Sequence changes in a minibinder against a RelE/ParE family toxin

The target was a type II toxin-antitoxin system RelE/ParE family toxin from the DPANN group: MSYQLKWSNLALESLEKLPFEIAERILKKLDQVKENPKHFIEGLVGLDFKKVRVGDYRVLVDLLENEKIIAIRDLGHRKNIYKKYKTD

The starting design was a 68-residue minibinder: QSYVIISSSEALAILSYLYALRELEAEERAGGGATREERRRRRRRIGRRFAPHVHSIRKLFFFLEEEQ

In silico complex, binder last:
Amino acid sequence: MSYQLKWSNLALESLEKLPFEIAERILKKLDQVKENPKHFIEGLVGLDFKKVRVGDYRVLVDLLENEKIIAIRDLGHRKNIYKKYKTD
Amino acid sequence: QSYVIISSSEALAILSYLYALRELEAEERAGGGATREERRRRRRRIGRRFAPHVHSIRKLFFFLEEEQ
């Protein structure tokens, strides 16, 4: 029994704006992640959601173990993605 | 925050469709030598190529519009 991916509107908008090759890599990585989520999903210091690394990009997720759901909140380049979730 | 369940293959097909349209529009904007008839033919080819995904494409567009 594998996890399901649920996509927020924000995450889909972010995916749509990426270069195609990057978006494809992210999608392929997420197929791996849902078969073995704890191997790939990492915690974040000071934030209540987690991440998946895809090259220079990060996919921000909630892991809902009881429901077997990976909820994709947002994604973006590592240099930019955290700015809206952390105050200066 | 609302969510939608879309498979990776559905997402990839939708992205491929959007990229094909964006590339065609960029060529038109750059003033390429293609005739109006040739541009219409290209658009019809893109439409036929992705016709099997039309339901998934509409689902995603409705979801994105609802969040605006």

The site on the target comprised a strand running from Q4 to W7, nearby strand residues including I69 and A71, and a largely helical stretch from N9 to D31. That stretch mixed hydrophobic residues such as L15, F20 and L27 with acidic ones such as E16, E24 and D31. All structures and outcomes below were computed, not measured in an assay. Each candidate was compared with the reference, the best design up to that point.

S8F, in the binder's first helix, left predicted binding unchanged. Neither this candidate nor the starting design could be placed reliably on the target, so there were no contacts to interpret. The starting design remained the reference.

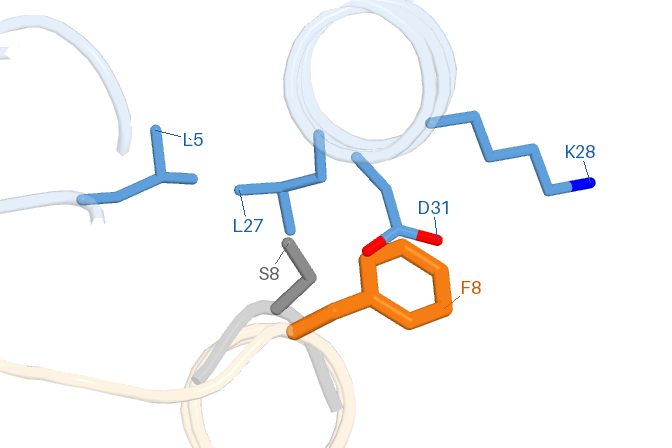
S8F is shown near target L5, L27, K28 and D31, with the old side chain in gray, the new one in orange and target residues in blue. The close-ups each come from a single predicted structure, whose polar contacts are dashed; a bond that most other predictions lack is treated as absent in the text.

I5F, in the binder's N-terminal loop, was predicted to strengthen binding. The binder now took up a defined position, with F5 lying against target Q4, K6 and I69. An aromatic ring can cover isoleucine and the nonpolar stems of glutamine and lysine, but without a reliable earlier structure, the effect of adding the ring could not be separated from that of removing I5. This candidate became the reference.

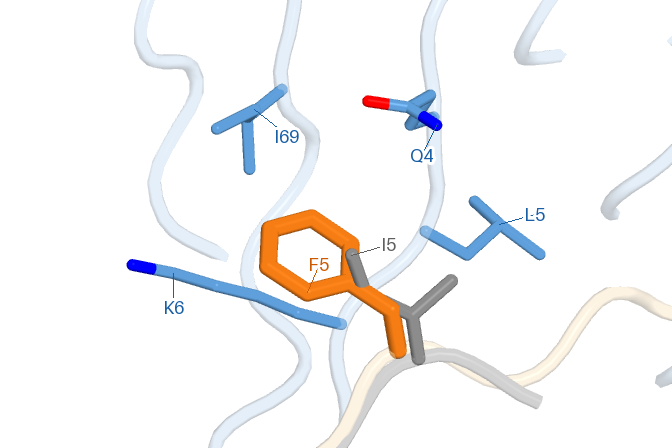
I5F is shown with target Q4, L5, K6 and I69.

With S8A, computed binding went up. Binder S8 had formed a hydrogen bond to target D31, whereas alanine rested against both L27 and D31. Farther along the helix, binder L18 lost its packing against target E16. Alanine's preference for helices and the fit of its methyl group beside a leucine plausibly outweighed these losses. The change was carried forward.

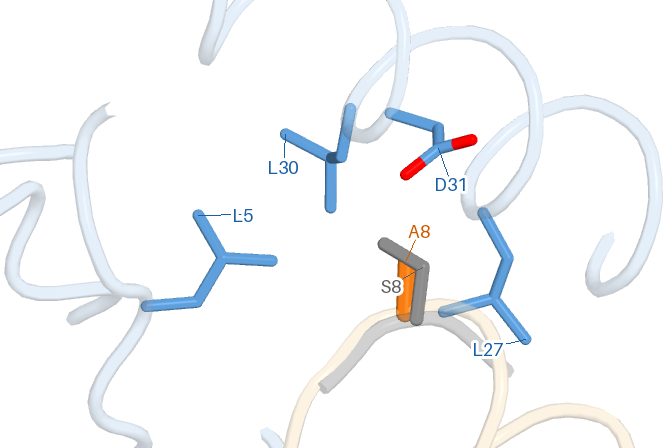
S8A is shown with target L5, L27, L30 and D31.

Y3W, in the N-terminal loop, made no appreciable difference to predicted binding. The tyrosine had covered target K6, W7, S8 and A71, and tryptophan extended that coverage to I72 and R73. The extra reach apparently added little, and Y3 was retained.

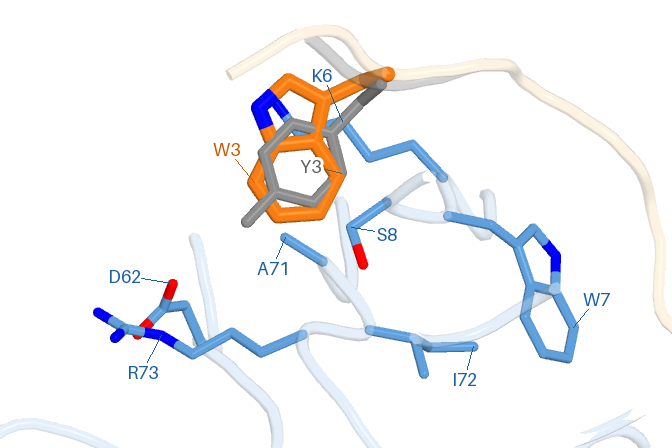
Y3W is shown with target K6, W7, S8, A71, I72 and R73.

Computed binding held steady with L18V in the first helix. Binder L18 had only grazed target E16, and the shorter valine made no persistent contact. Packing between binder L15 and target L15 was also lost, without evident cost. The change was not adopted.

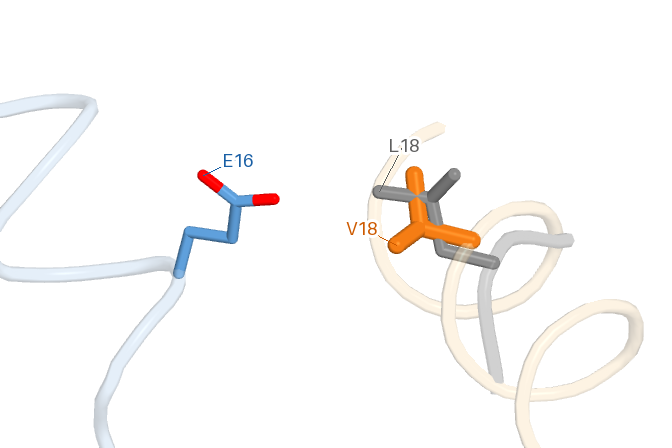
L18V is shown with target E16.

S2M, near the binder's N-terminus, was neutral for predicted binding. Methionine, like serine, only brushed target W7, S8 and N9, suggesting that the longer hydrophobic side chain found nowhere to bury itself. The reference stayed as it was.

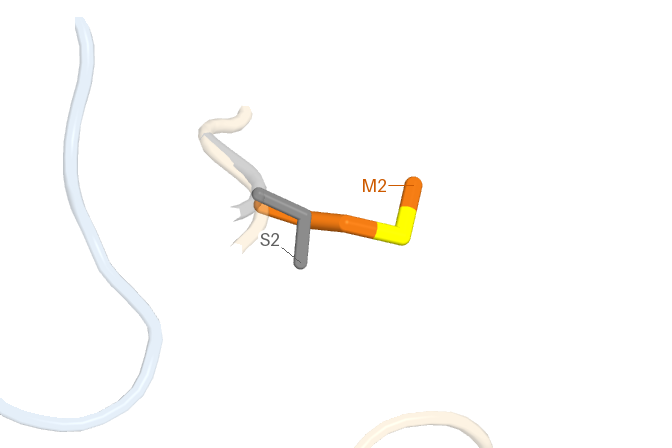
S2M is shown with no target residue close enough to be drawn.

With Q1M, computed binding was essentially the same. The binder's terminal glutamine had no lasting contact, while methionine lay against target S8. A contact between a probably mobile chain end and a small polar residue may have been worth little. Q1 was kept.

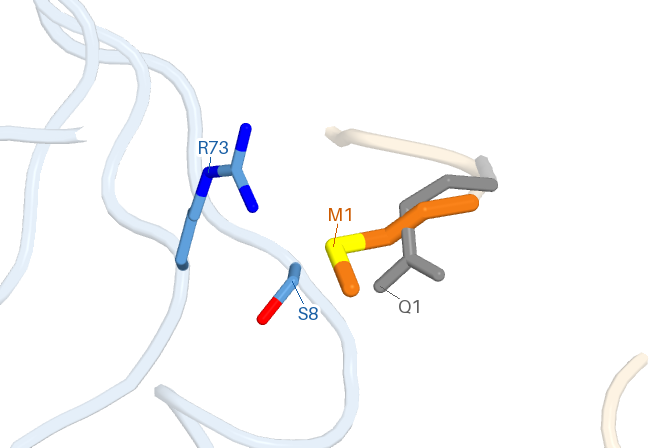
Q1M is shown with target S8 and R73.

Y19S, in the first helix, was predicted neither to strengthen nor to weaken binding. The tyrosine had donated a hydrogen bond to the backbone of target L18 and leaned on target F20, and serine reached neither. These contacts looked useful, so they did not explain the neutral result. Y19 remained in the reference.

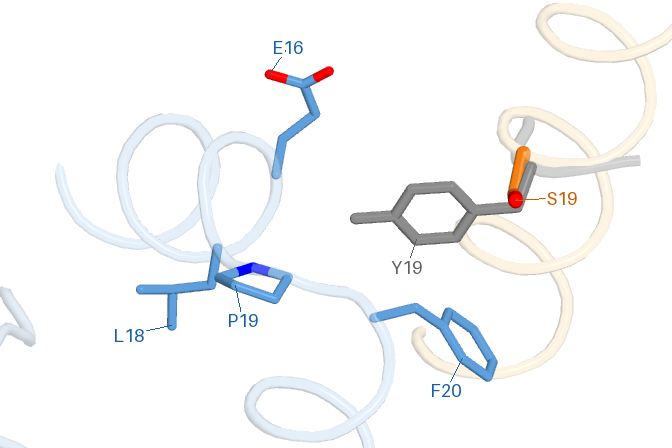
Y19S is shown with target E16, L18, P19 and F20.

R22Q, one helical turn farther on, left computed binding level. It removed a salt bridge to target E16, and glutamine formed no stable contact in its place. Exposed ion pairs often contribute little because water competes for both charges, which may have applied here. The change was not kept.

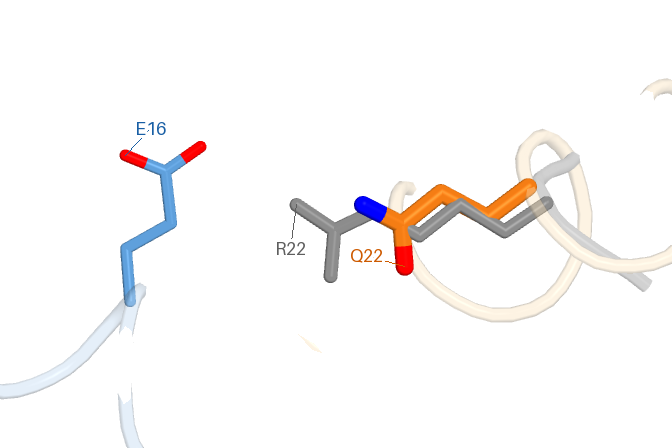
R22Q is shown with target E16.

F5A had no clear effect on predicted binding. Where the binder's ring had contacted target Q4, K6 and I69, alanine touched only K6. The earlier gain from I5F was therefore unlikely to have come from aromatic packing alone. An inference that fitted all three residues was that the β-branched isoleucine had suited this loop position poorly. The reference retained F5.

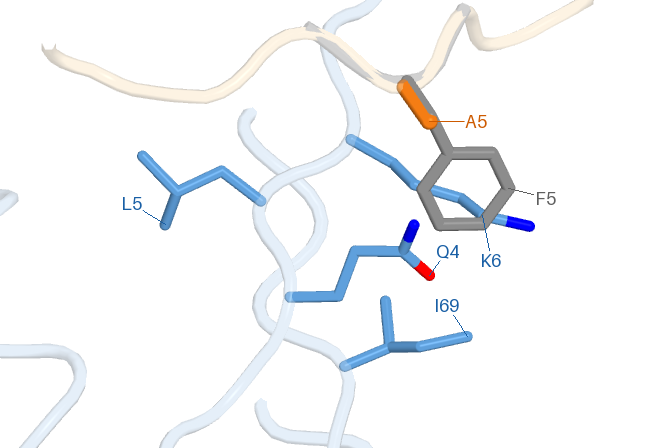
F5A is shown with target Q4, L5, K6 and I69.

Y3Q/L15S was predicted to weaken binding greatly. In the reference, binder Y3 had covered target K6, W7, S8 and A71, and binder L15, in the first helix, had sat against target L15, E16 and F20. With polar residues at both positions, the binder no longer had a reliable placement. Loss of nonpolar packing was a likely cause, although neither change was tested alone. Both were discarded.

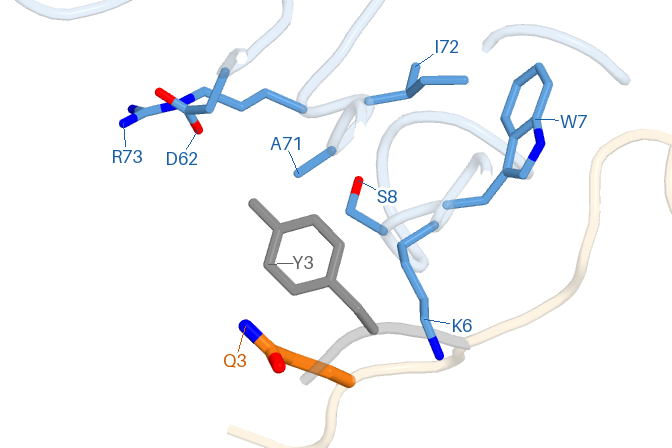
Y3Q is shown with target K6, W7, S8 and A71 among the surrounding residues.

With F5Y/L15R, computed binding went down sharply. The binder again lacked a dependable position, so the contacts of its F5 with target Q4, K6 and I69, and of its L15 with target L15, E16 and F20, had no identifiable replacements. Position 5 had tolerated alanine, which made a charged arginine facing target L15 and F20 the more likely cause, but an effect of the tyrosine could not be excluded. Neither change was kept.

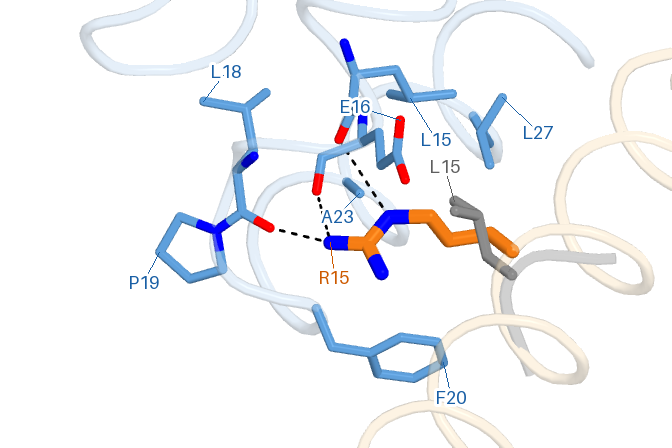
L15R is shown with target L15, E16, F20, A23 and L27.

Y3F left predicted binding where it was. Phenylalanine contacted the same target residues as tyrosine, namely K6, W7, S8 and A71, so the hydroxyl group appeared dispensable. All three aromatic residues tried at binder position 3 had now performed alike, and Y3 stayed.

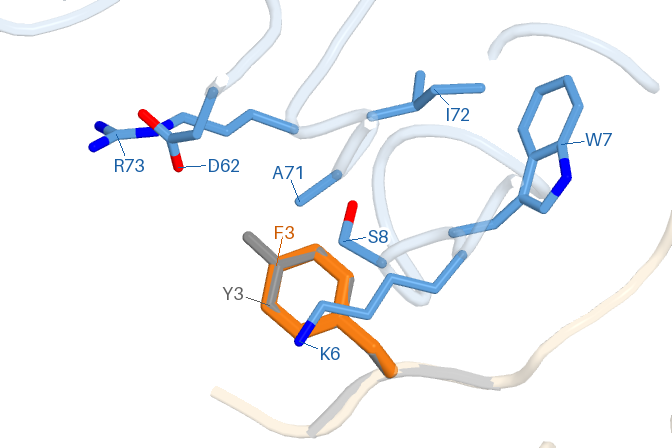
Y3F is shown with target K6, W7, S8 and A71 among the surrounding residues.

V54A/L64R, in the binder's third helix, was predicted to strengthen binding greatly. L64 had only skimmed target N9 and E13, whereas arginine formed a hydrogen bond to N9 and a salt bridge with E16. Position 54 had no persistent target contact before or after. Elsewhere, binder R22 exchanged its salt bridge with target E16 for a hydrogen bond to that residue's backbone, and binder L18 regained its packing there. Binder L60 and F63 lost their packing against target L12 and S8, respectively.

A long, positively charged side chain suited this polar, acidic patch better than leucine, making L64R the more plausible source of the gain. V54A could still have contributed by altering how the binder's helices fitted together. Both changes entered the reference.

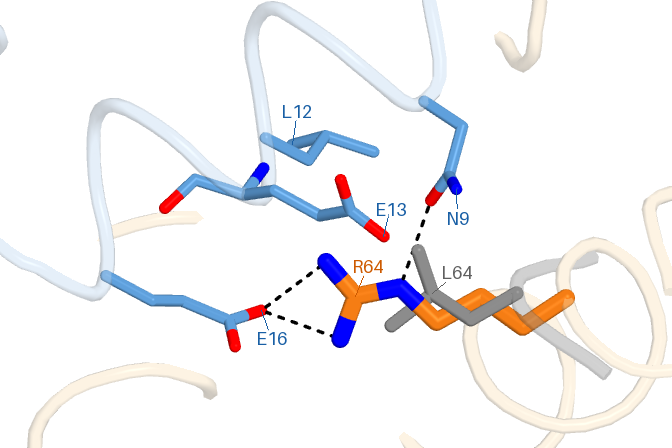
L64R is shown with target N9, L12, E13 and E16.

Computed binding did not shift appreciably with L60M, also in the third helix. Leucine and methionine both made only marginal contact with target L12 and E16, consistent with a position at the rim of the interface. Binder F63 recovered its packing against target S8 to no evident benefit, and the change was set aside.

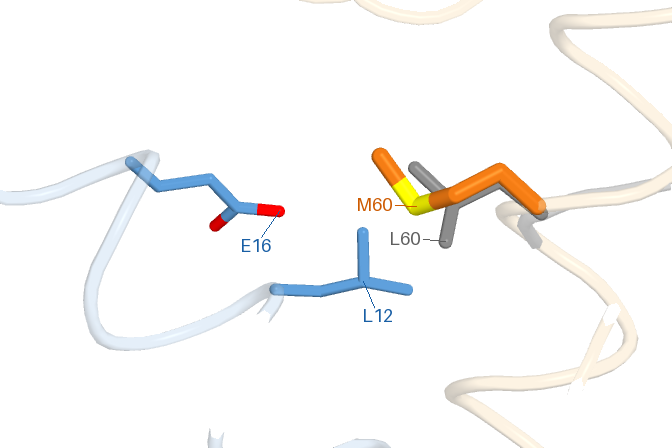
L60M is shown with target L12 and E16.

With L12P/Y19F, computed binding went down. Binder L12, in the first helix, had nestled against target F20, E24 and L27, but proline scarcely reached L27. F19 lay against target E16, L18, P19, F20 and A23, while lacking the tyrosine's hydrogen bonds to the backbone of target E16 and L18. Binder I6 traded its hydrogen bond to target W7 for packing, binder A8 shifted from target D31 to K34, and binder L15 shifted from target E16 to F20.

Proline both removed a hydrophobic side chain and could have distorted the helix. Since position 19 had earlier tolerated serine, L12P was the likelier cause, though it was not isolated. The reference was unchanged.

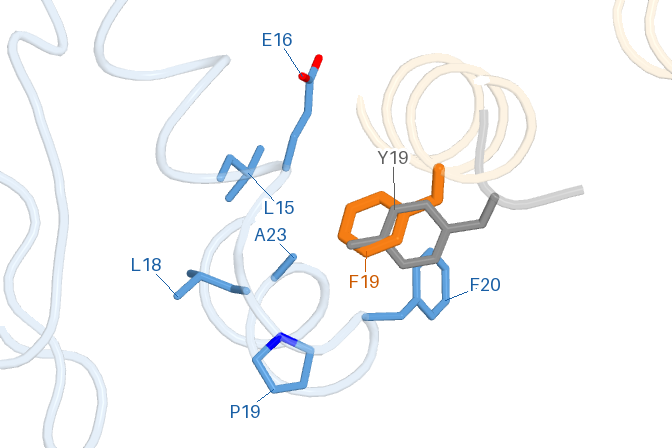
Y19F is shown with target E16, L18, P19, F20 and A23.

I6L/L15P was predicted to weaken binding severely. In the N-terminal loop, L6 preserved the isoleucine's backbone hydrogen bonds to target L5 and W7 and added packing against target W7 and L12. Binder P15 still touched target L15 but no longer E16. Binder A11 moved from target L27 to W7, binder A8 lost contact with target D31, and binder Y19 lost its hydrogen bond to the target E16 backbone. These shifts along the first helix suggested disruption by proline, although a cost from I6L was not ruled out. Both changes were dropped.

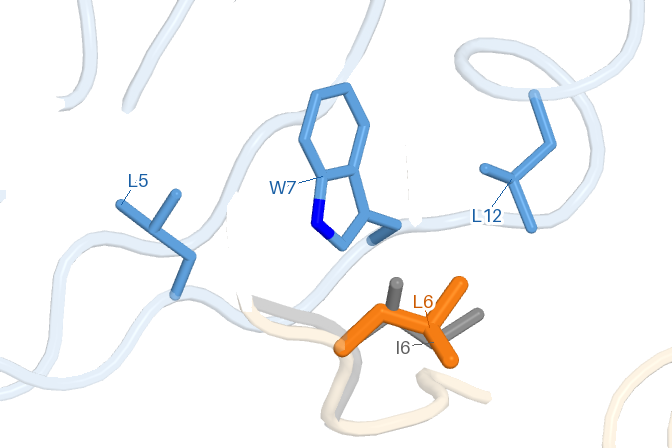
I6L is shown with target L5, W7 and L12.

With I6F/S9R, computed binding went up. Binder F6 maintained the backbone hydrogen bonds to target L5 and W7 and added packing against W7. Position 9, in the first helix, had no lasting target contact as either serine or arginine. Contact between the aromatic rings was a plausible explanation, but the arginine might also have stabilized the helix or complemented the site's acidic residues from a distance. The two changes were carried forward together.

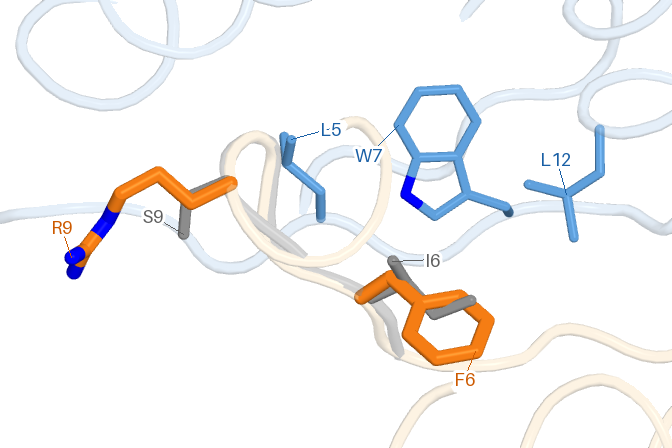
I6F/S9R is shown with target L5, W7 and L12.

The best design overall carried I5F/I6F/S8A/S9R/V54A/L64R. Its modelled interface was well defined, and it was predicted to bind far more strongly than the starting design.

Its sequence was: QSYVFFSAREALAILSYLYALRELEAEERAGGGATREERRRRRRRIGRRFAPHAHSIRKLFFFREEEQ

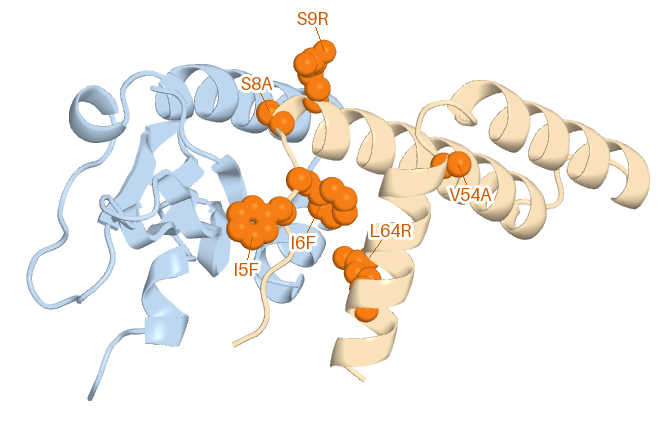
The whole final complex is shown with the target in pale blue, the binder in pale orange and the side chains that differ from the start as orange spheres.

Taken together, the predictions favored a binder that engaged three parts of the site. Along the target strand, binder V4 and F6 formed backbone hydrogen bonds with target W7 and L5, respectively. This segment accepted tyrosine, phenylalanine or tryptophan at position 3, favored phenylalanine or alanine over isoleucine at position 5, and did best with phenylalanine at position 6, tested only alongside R9. Against the target surface formed by L15, F20 and L27, the favored first helix presented a small alanine at position 8 and leucines at positions 12 and 15. Beside target N9 and E16, the favored third helix presented arginine at position 64, tested only alongside A54.

The predictions argued against proline at binder positions 12 and 15 and against polar or charged residues at position 15, with the caveat that each came paired with another change. They gave little reason to add hydrophobic bulk at positions 1 and 2, and the substitutions tried singly at positions 18, 19, 22 and 60 were neutral. They favored preserving the backbone pairing and the hydrophobic face of the first helix, while offering a positive charge to the target's acidic patch around E16.